# Shaping a minibinder for a HupH domain protein

Our target is the HupH hydrogenase expression protein C-terminal domain-containing protein from Gammaproteobacteria.

Target sequence: MPHLSDIPVCVDLNDNKESNLAIAKTVLNEIRALIAQLINSGKTGAIDLRQRPRMRAETYQYLKDALSSGEVTAVVDAAVKVEVRETRYPGVWWLTHLNEQGAIVTEIIEITEIPEILKPHIADMRAGLKRFDQILADFTSHEESPTTLN

Starting binder: SEEEEVREVAQRIGELLLKVVKGEITPEEQKELNENIEKLKEFLIKRYEQLPEGATLFEPFGKHGDYELYVIMDHKVLHIIFNPIPQ

Folding the sequences together gives this model.
Amino acid sequence: MPHLSDIPVCVDLNDNKESNLAIAKTVLNEIRALIAQLINSGKTGAIDLRQRPRMRAETYQYLKDALSSGEVTAVVDAAVKVEVRETRYPGVWWLTHLNEQGAIVTEIIEITEIPEILKPHIADMRAGLKRFDQILADFTSHEESPTTLN
Amino acid sequence: SEEEEVREVAQRIGELLLKVVKGEITPEEQKELNENIEKLKEFLIKRYEQLPEGATLFEPFGKHGDYELYVIMDHKVLHIIFNPIPQ
């Protein structure tokens, strides 16, 4: 193998084809560091792919190919739609946020045991409980308000 | 500290690369640029050797006004990536 002091230095003054491959490798190394962080300290992390410089379709494809797929997919279908896909690597998740037109707004790689968006928020649970109480009240009202006896 | 020195070297490289893109770099500044690139390479070799075999080193030096700069290194090449920020 060549000595490290002999490696060439390549200065890219623009975001070109080789930079797209290098950017993908960079993201993969960041993911590795975040996985190690999760294992060692329990600290979660995320990478917002849309805020990275000069991300192109080829760069996204390299990342998708490298991370592959795992066993879990989920869809959060609310006011906005979020597609959640487990990668081949436990703790590494690919999240795609879609607007109402179905266009991709944000793509995030989240490093965590379970993505936060899959957890119910306490406010939503409280609202759900109120709706559940209404079902119970309606059931009681139907029992207490029978049809006419005449 | 070594972290502070590396950041200062990277910042100077970015400033000089901006002059290259603008066509404003002097021969003296070109020499300075080359010297700083060699300093950065020396620092990064030390960090790279601490990584597992086959790893890729990433150093996101970040946005500095009119540009962003980061470095990617493996056993084959050290890439310095300079992206001017559109105004």

Every structure and outcome here is computed rather than measured.

## The third strand and second helix

Trial 1 gives the binder serine in place of Lys76 and arginine in place of His79. The modelled interface improves. On the binder's third strand, histidine's hydrogen bond to target Asp12 becomes a salt bridge, while loop position 76 still only grazes the target. Charge pairing is the likely benefit, though we cannot separate the mutations. Both enter the baseline, our best design so far.

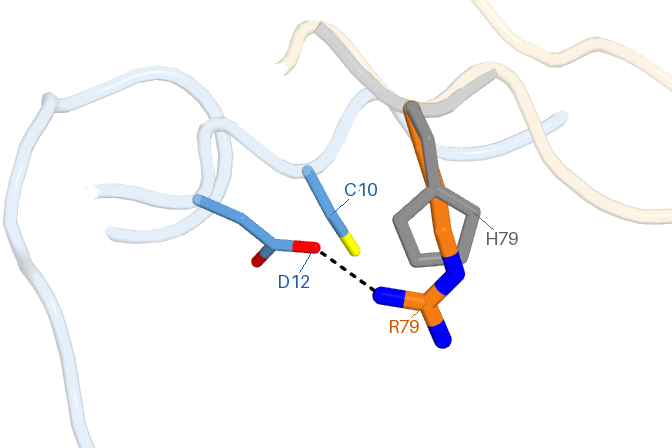
Arginine (orange) in place of His79 (gray, overlaid on the new pose), with target Cys10 and Asp12 in blue. Here and below, any dashes link polar atoms that lie close in one sampled model; the description keeps to bonds found in a majority of the models.

Trial 2 puts arginine in place of Lys41 and valine in place of Asp74, and is expected to reduce affinity sharply. In the baseline, Lys41 reaches from the second helix to hydrogen-bond with the target backbone at Ser5 and Ile7, while Asp74 hardly participates. The variant has no reliable pose, so we can only suspect that those bonds matter.

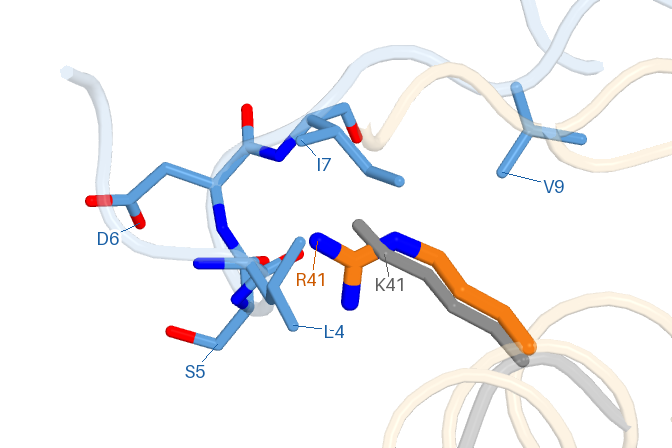
Arginine in place of Lys41, overlaid on the baseline pose near target Ser5 and Ile7.

In trial 3 we have leucine in place of Gln30, asparagine in place of Ile45 and tyrosine in place of Ile81. The modelled interface deteriorates badly, leaving the binder's placement uncertain. Of the original residues, only Ile45 makes firm contact, against target Leu4. Polar asparagine may suit that greasy neighbour poorly, but any of the three could be responsible.

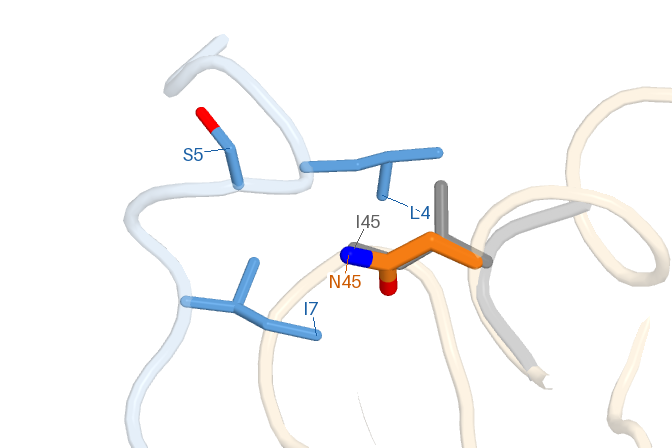
Asparagine in place of Ile45, overlaid on the baseline pose near target Leu4.

Trial 4 combines valine in place of Tyr48, glutamate in place of Ile80 and lysine in place of Asn83. Predicted affinity falls steeply, and no convincing complex emerges. Tyr48 normally covers target Leu4, while Ile80 pairs with the target's strand and rests against its Val9 and Val11. Burying a charge there is one plausible cost.

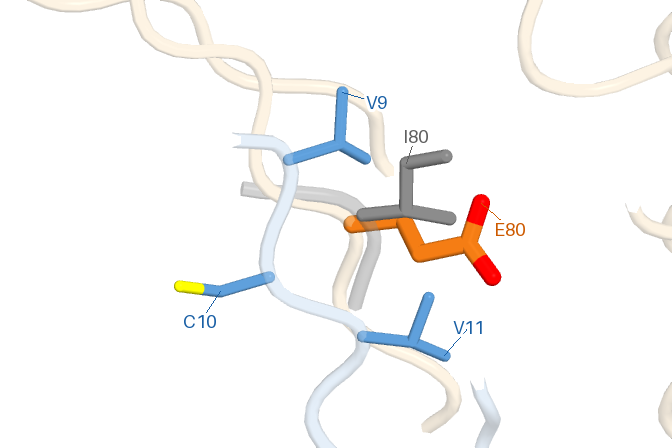
Glutamate in place of Ile80, overlaid on the baseline pose near target Val9 and Val11.

With threonine in place of Ile37 and leucine in place of Met73, trial 5 is expected to reduce affinity. Position 37 still meets target Val9, but with a smaller, more polar side chain. Position 73 moves from target Ile7 to Leu4, and the pose shifts. Either mutation might loosen the hydrophobic packing.

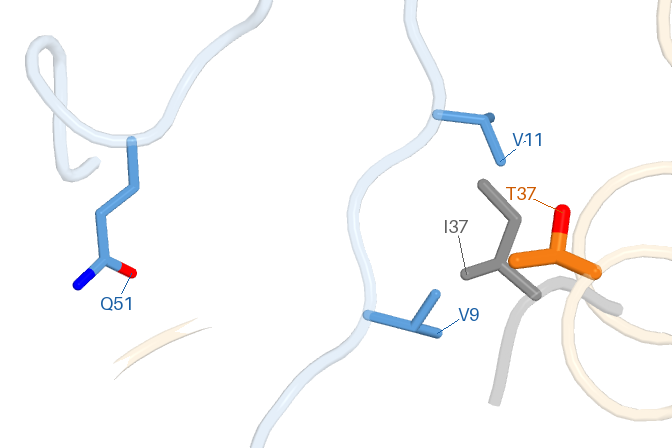
Threonine in place of Ile37, beside target Val9, Val11 and Gln51.

Trial 6 brings methionine in place of Ile37 and lysine in place of Leu78. The modelled interface deteriorates severely, with no dependable pose. Both original side chains touch target Val9, and Leu78 also pairs its backbone with target Pro8 and Cys10. Lysine's charge may be unwelcome here. Our baseline is still the design from trial 1.

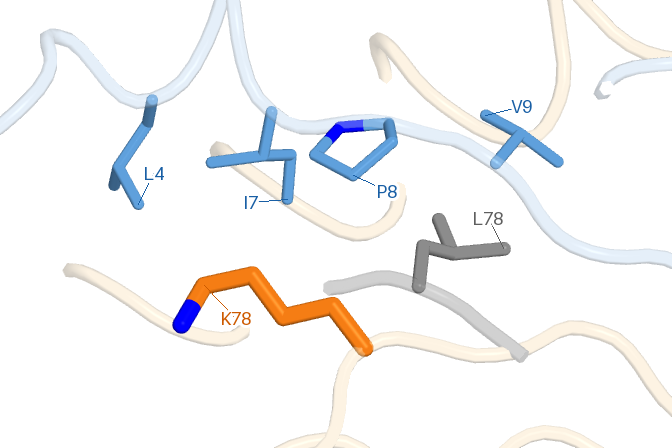
Lysine in place of Leu78, overlaid on the baseline pose near target Pro8 and Val9.

## The sheet and its neighbouring loop

Now take trial 7: glycine in place of Ala55, isoleucine in place of Thr56 and threonine in place of Val77. Together they are expected to enhance affinity. Loop positions 55 and 56 start without steady contacts, but Ile56 now lies against the target helix at Lys25 and Asn29, with a backbone hydrogen bond to the latter. Thr77 keeps target Cys10 and gives up Pro8. The loop's new foothold may explain the gain, and all three mutations carry forward.

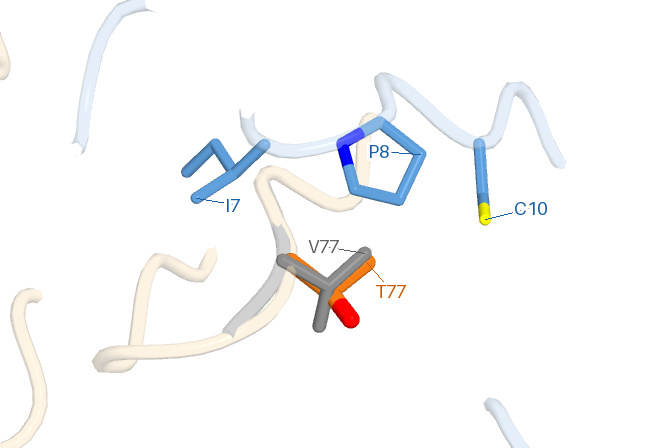
Threonine in place of Val77 near target Pro8 and Cys10, with the old binder overlaid on the new pose.

Trial 8 puts isoleucine in place of Tyr70, on the second strand, and the modelled interface improves. Both side chains meet target Pro53, and binder Val21 actually loses target Leu13, so the contacts offer no clear explanation. Perhaps a compact aliphatic group fits more easily. Ile70 joins the baseline.

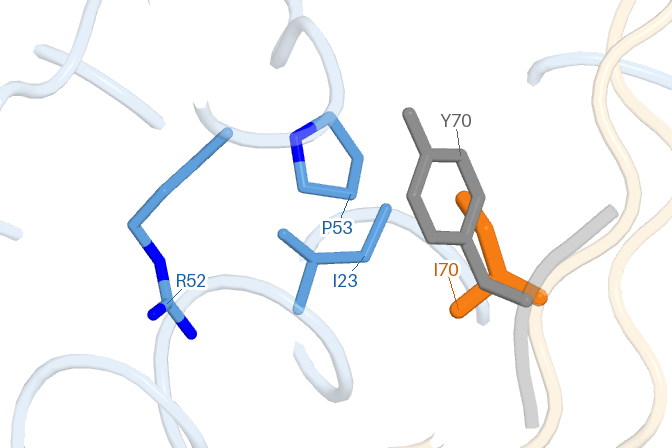
Isoleucine in place of Tyr70, beside target Ile23, Arg52 and Pro53.

Trial 9 has leucine in place of Phe58, methionine in place of Glu68 and isoleucine in place of Asn83. This is expected to reduce affinity greatly. On the first strand, Leu58 keeps target Thr26 but loses Arg52 and Pro53, and Met68 also loses that proline. Ile83 gains packing along target Leu13 to Asp15 and on Arg54, apparently without making up the difference.

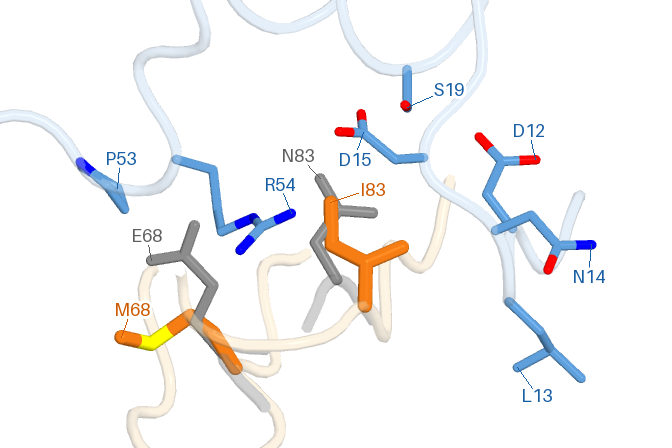
Isoleucine in place of Asn83 and methionine in place of Glu68, near target Asn14, Pro53 and Arg54.

Trial 10 uses valine in place of Ile81, and the modelled interface deteriorates sharply. Isoleucine reaches from the third strand to Ser19 and Ile23 on the target helix, whereas valine only brushes the surface. Binder Phe58 also loses target Arg52. A single carbon's worth of reach seems to matter here.

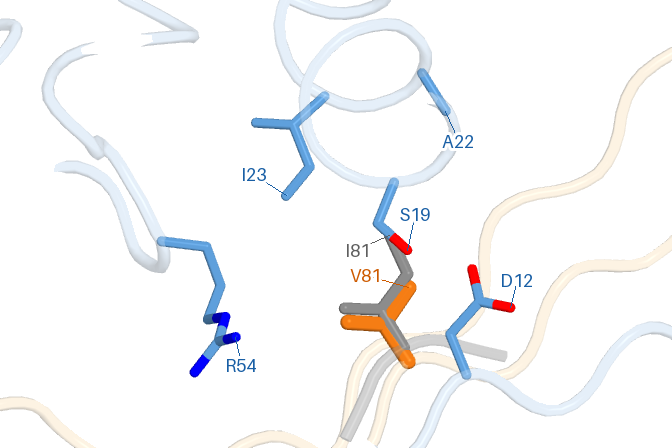
Valine in place of Ile81, near target Ser19, Ile23 and Arg54.

Trial 11 makes the same trim in the loop, with valine in place of Ile56. Predicted affinity is essentially unchanged. Valine still meets target Lys25 and Asn29, suggesting that either branched side chain suffices. The baseline keeps isoleucine at both 56 and 81.

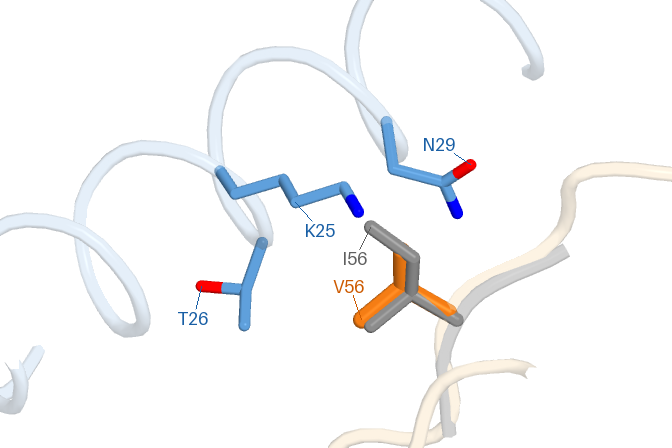
Valine in place of Ile56, beside target Lys25 and Asn29.

## Around the paired strands

Trial 12 introduces aspartate in place of Tyr48, glutamate in place of Asp74 and isoleucine in place of Phe82. The modelled interface deteriorates drastically, and the binder cannot be placed reliably. In the baseline, Phe82 bonds to target Asp12 through the backbone, which isoleucine could in principle preserve. Exchanging Tyr48's ring for a charge beside target Leu4 looks more suspect, but is not tested alone.

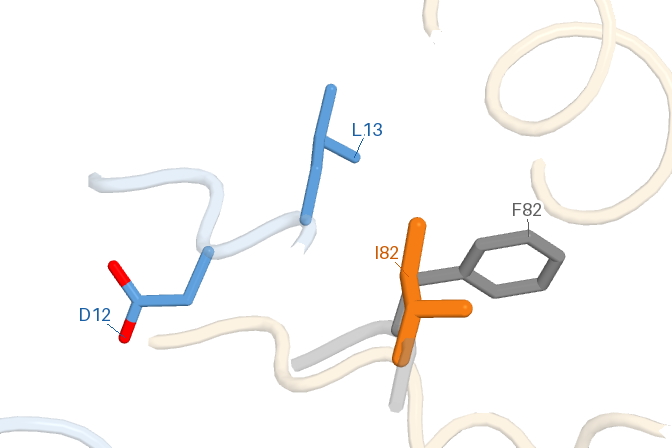
Isoleucine in place of Phe82, overlaid on the baseline pose near target Asp12 and Leu13.

With phenylalanine in place of Leu78, trial 13 leaves the modelled interface about as good as before. The backbone pairing survives, and the ring adds target Ile7 to its contact with Val9. Meanwhile binder Lys41 and Ile80 lose packing on those same residues, so the effects may cancel. We keep leucine.

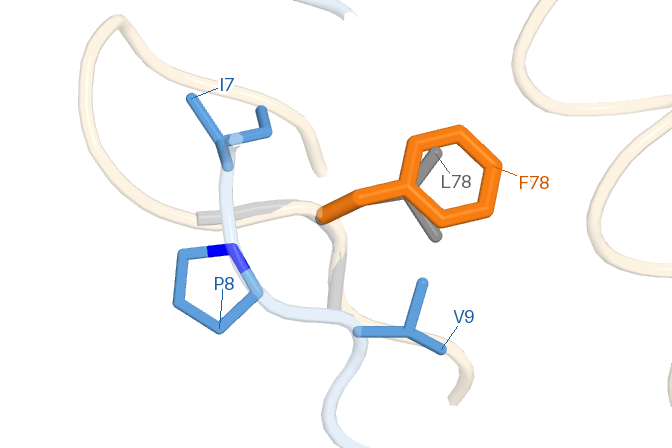
Phenylalanine in place of Leu78, beside target Ile7, Pro8 and Val9.

Trial 14, tyrosine in place of Ile81, is expected to reduce affinity substantially. The ring meets target Asp12 instead of Ser19 and Ile23. The pose shifts, and binder Ile56 and Phe58 lose their hold on the target helix. Taken with the valine result, this suggests a site that is selective about size and shape.

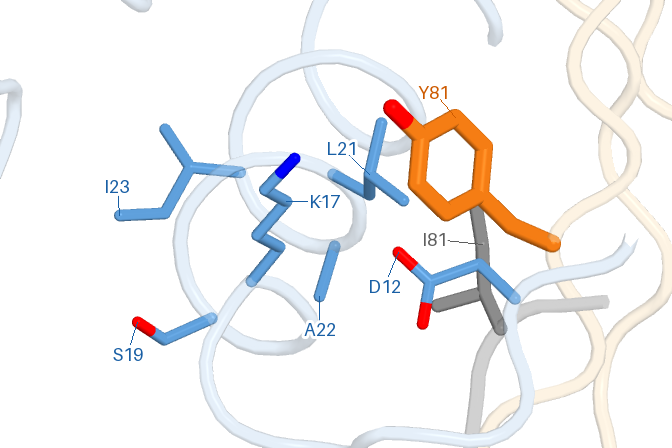
Tyrosine in place of Ile81, near target Asp12, Ser19 and Ile23.

For trial 15 we have tyrosine in place of Phe58, alanine in place of His75 and glutamate in place of Arg79. The modelled interface deteriorates severely, with no trustworthy pose. Glutamate would turn the salt bridge with target Asp12 into a meeting of like charges. His75 is peripheral, but a hydroxyl on the well-packed Phe58 ring could also contribute.

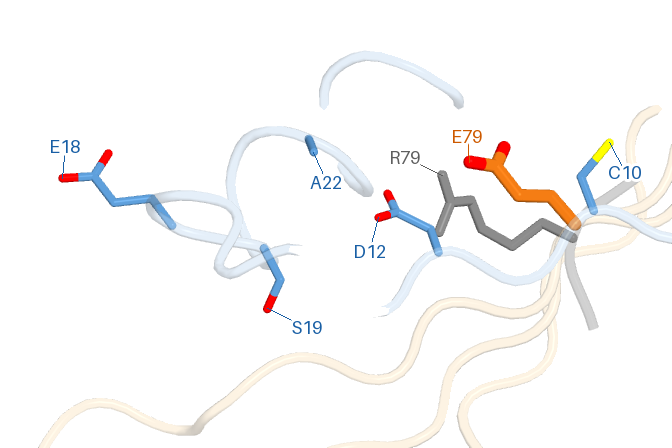
Glutamate in place of Arg79, near target Cys10, Asp12 and Glu18.

## Facing the target's helix and loop

Trial 16 puts isoleucine in place of Phe58, and predicted affinity drops steeply. The baseline's ring spans target Thr26, Arg52 and Pro53, while the variant finds no credible pose. Hydrophobicity alone appears insufficient, and the ring's reach and flat shape probably matter. Our baseline remains that of trial 8.

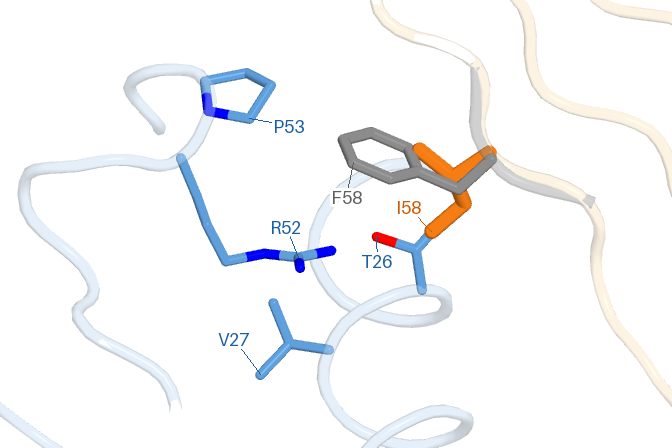
Isoleucine in place of Phe58, overlaid on the baseline pose near target Thr26, Arg52 and Pro53.

Trial 17 puts asparagine in place of Gly55 and is expected to enhance affinity. Glycine only skims target Asn29, whereas asparagine hydrogen-bonds to it, a natural match between amides. Binder Glu68 also gains packing and a hydrogen bond at target Arg54. Both gains may help, and Asn55 enters the baseline.

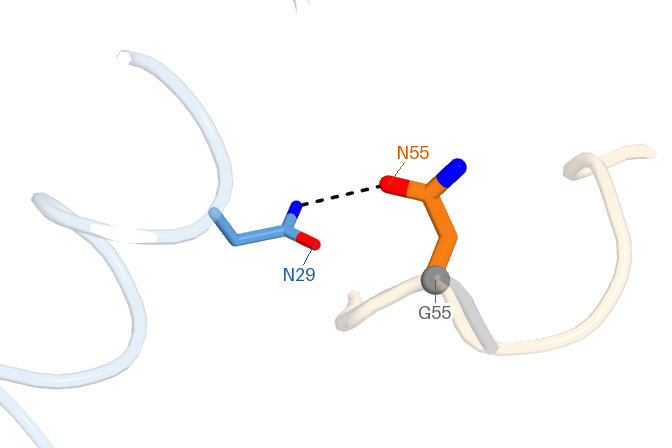
Asparagine in place of Gly55, beside target Asn29.

In trial 18, with tyrosine in place of Ile70, the modelled interface deteriorates greatly. In this baseline isoleucine touches target Ile23, Pro53 and Arg54, but tyrosine retains only Pro53. Binder Glu68 and Ile81 lose that arginine too, suggesting that the larger ring unsettles its neighbours. Isoleucine stays.

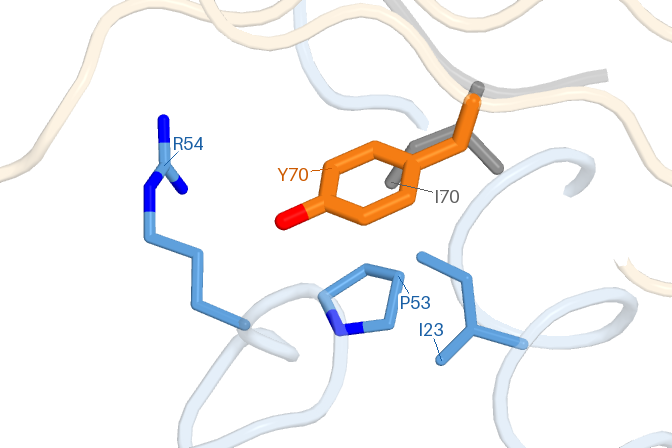
Tyrosine in place of Ile70, beside target Ile23, Pro53 and Arg54.

## The whole interface

The best design comes from trial 17, and its predicted interface is confident and far better than the starting one. It carries Asn55, Ile56, Ile70, Ser76, Thr77 and Arg79.

Final binder: SEEEEVREVAQRIGELLLKVVKGEITPEEQKELNENIEKLKEFLIKRYEQLPEGNILFEPFGKHGDYELIVIMDHSTLRIIFNPIPQ

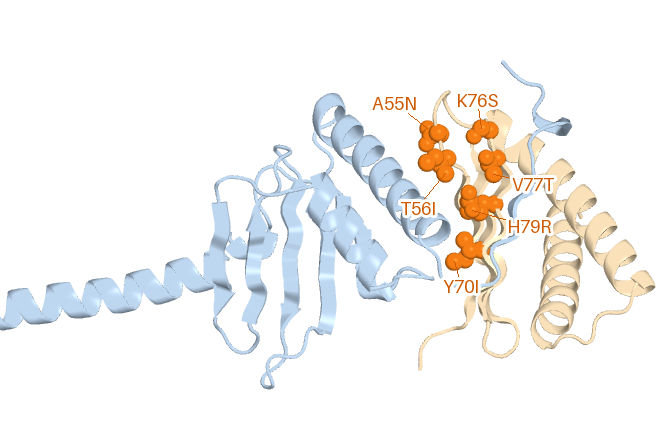
The final complex, with the target pale blue, the binder pale orange and the side chains that differ from the start as orange spheres.

So what does this target want? The predictions favor a binder strand whose positions 78, 80 and 82 pair with the target backbone from Pro8 to Asp12. Their hydrophobic side chains cover target Val9, Val11 and Leu13, while arginine at 79 meets target Asp12. Alongside, the binder's second helix offers Ile37, Ile45 and Tyr48 for packing, and Lys41 for hydrogen bonds to the target backbone.

Against the target's helix and loop, the predictions favor phenylalanine at 58, isoleucine at 70 and 81, isoleucine or valine at 56, and a hydrogen-bonding asparagine at 55. They argue against isoleucine at 58, tyrosine at 70, and either valine or tyrosine at 81. More tentatively, because those mutations come in groups, they also discourage an acid at 79 and charges in the hydrophobic positions 48, 78 and 80.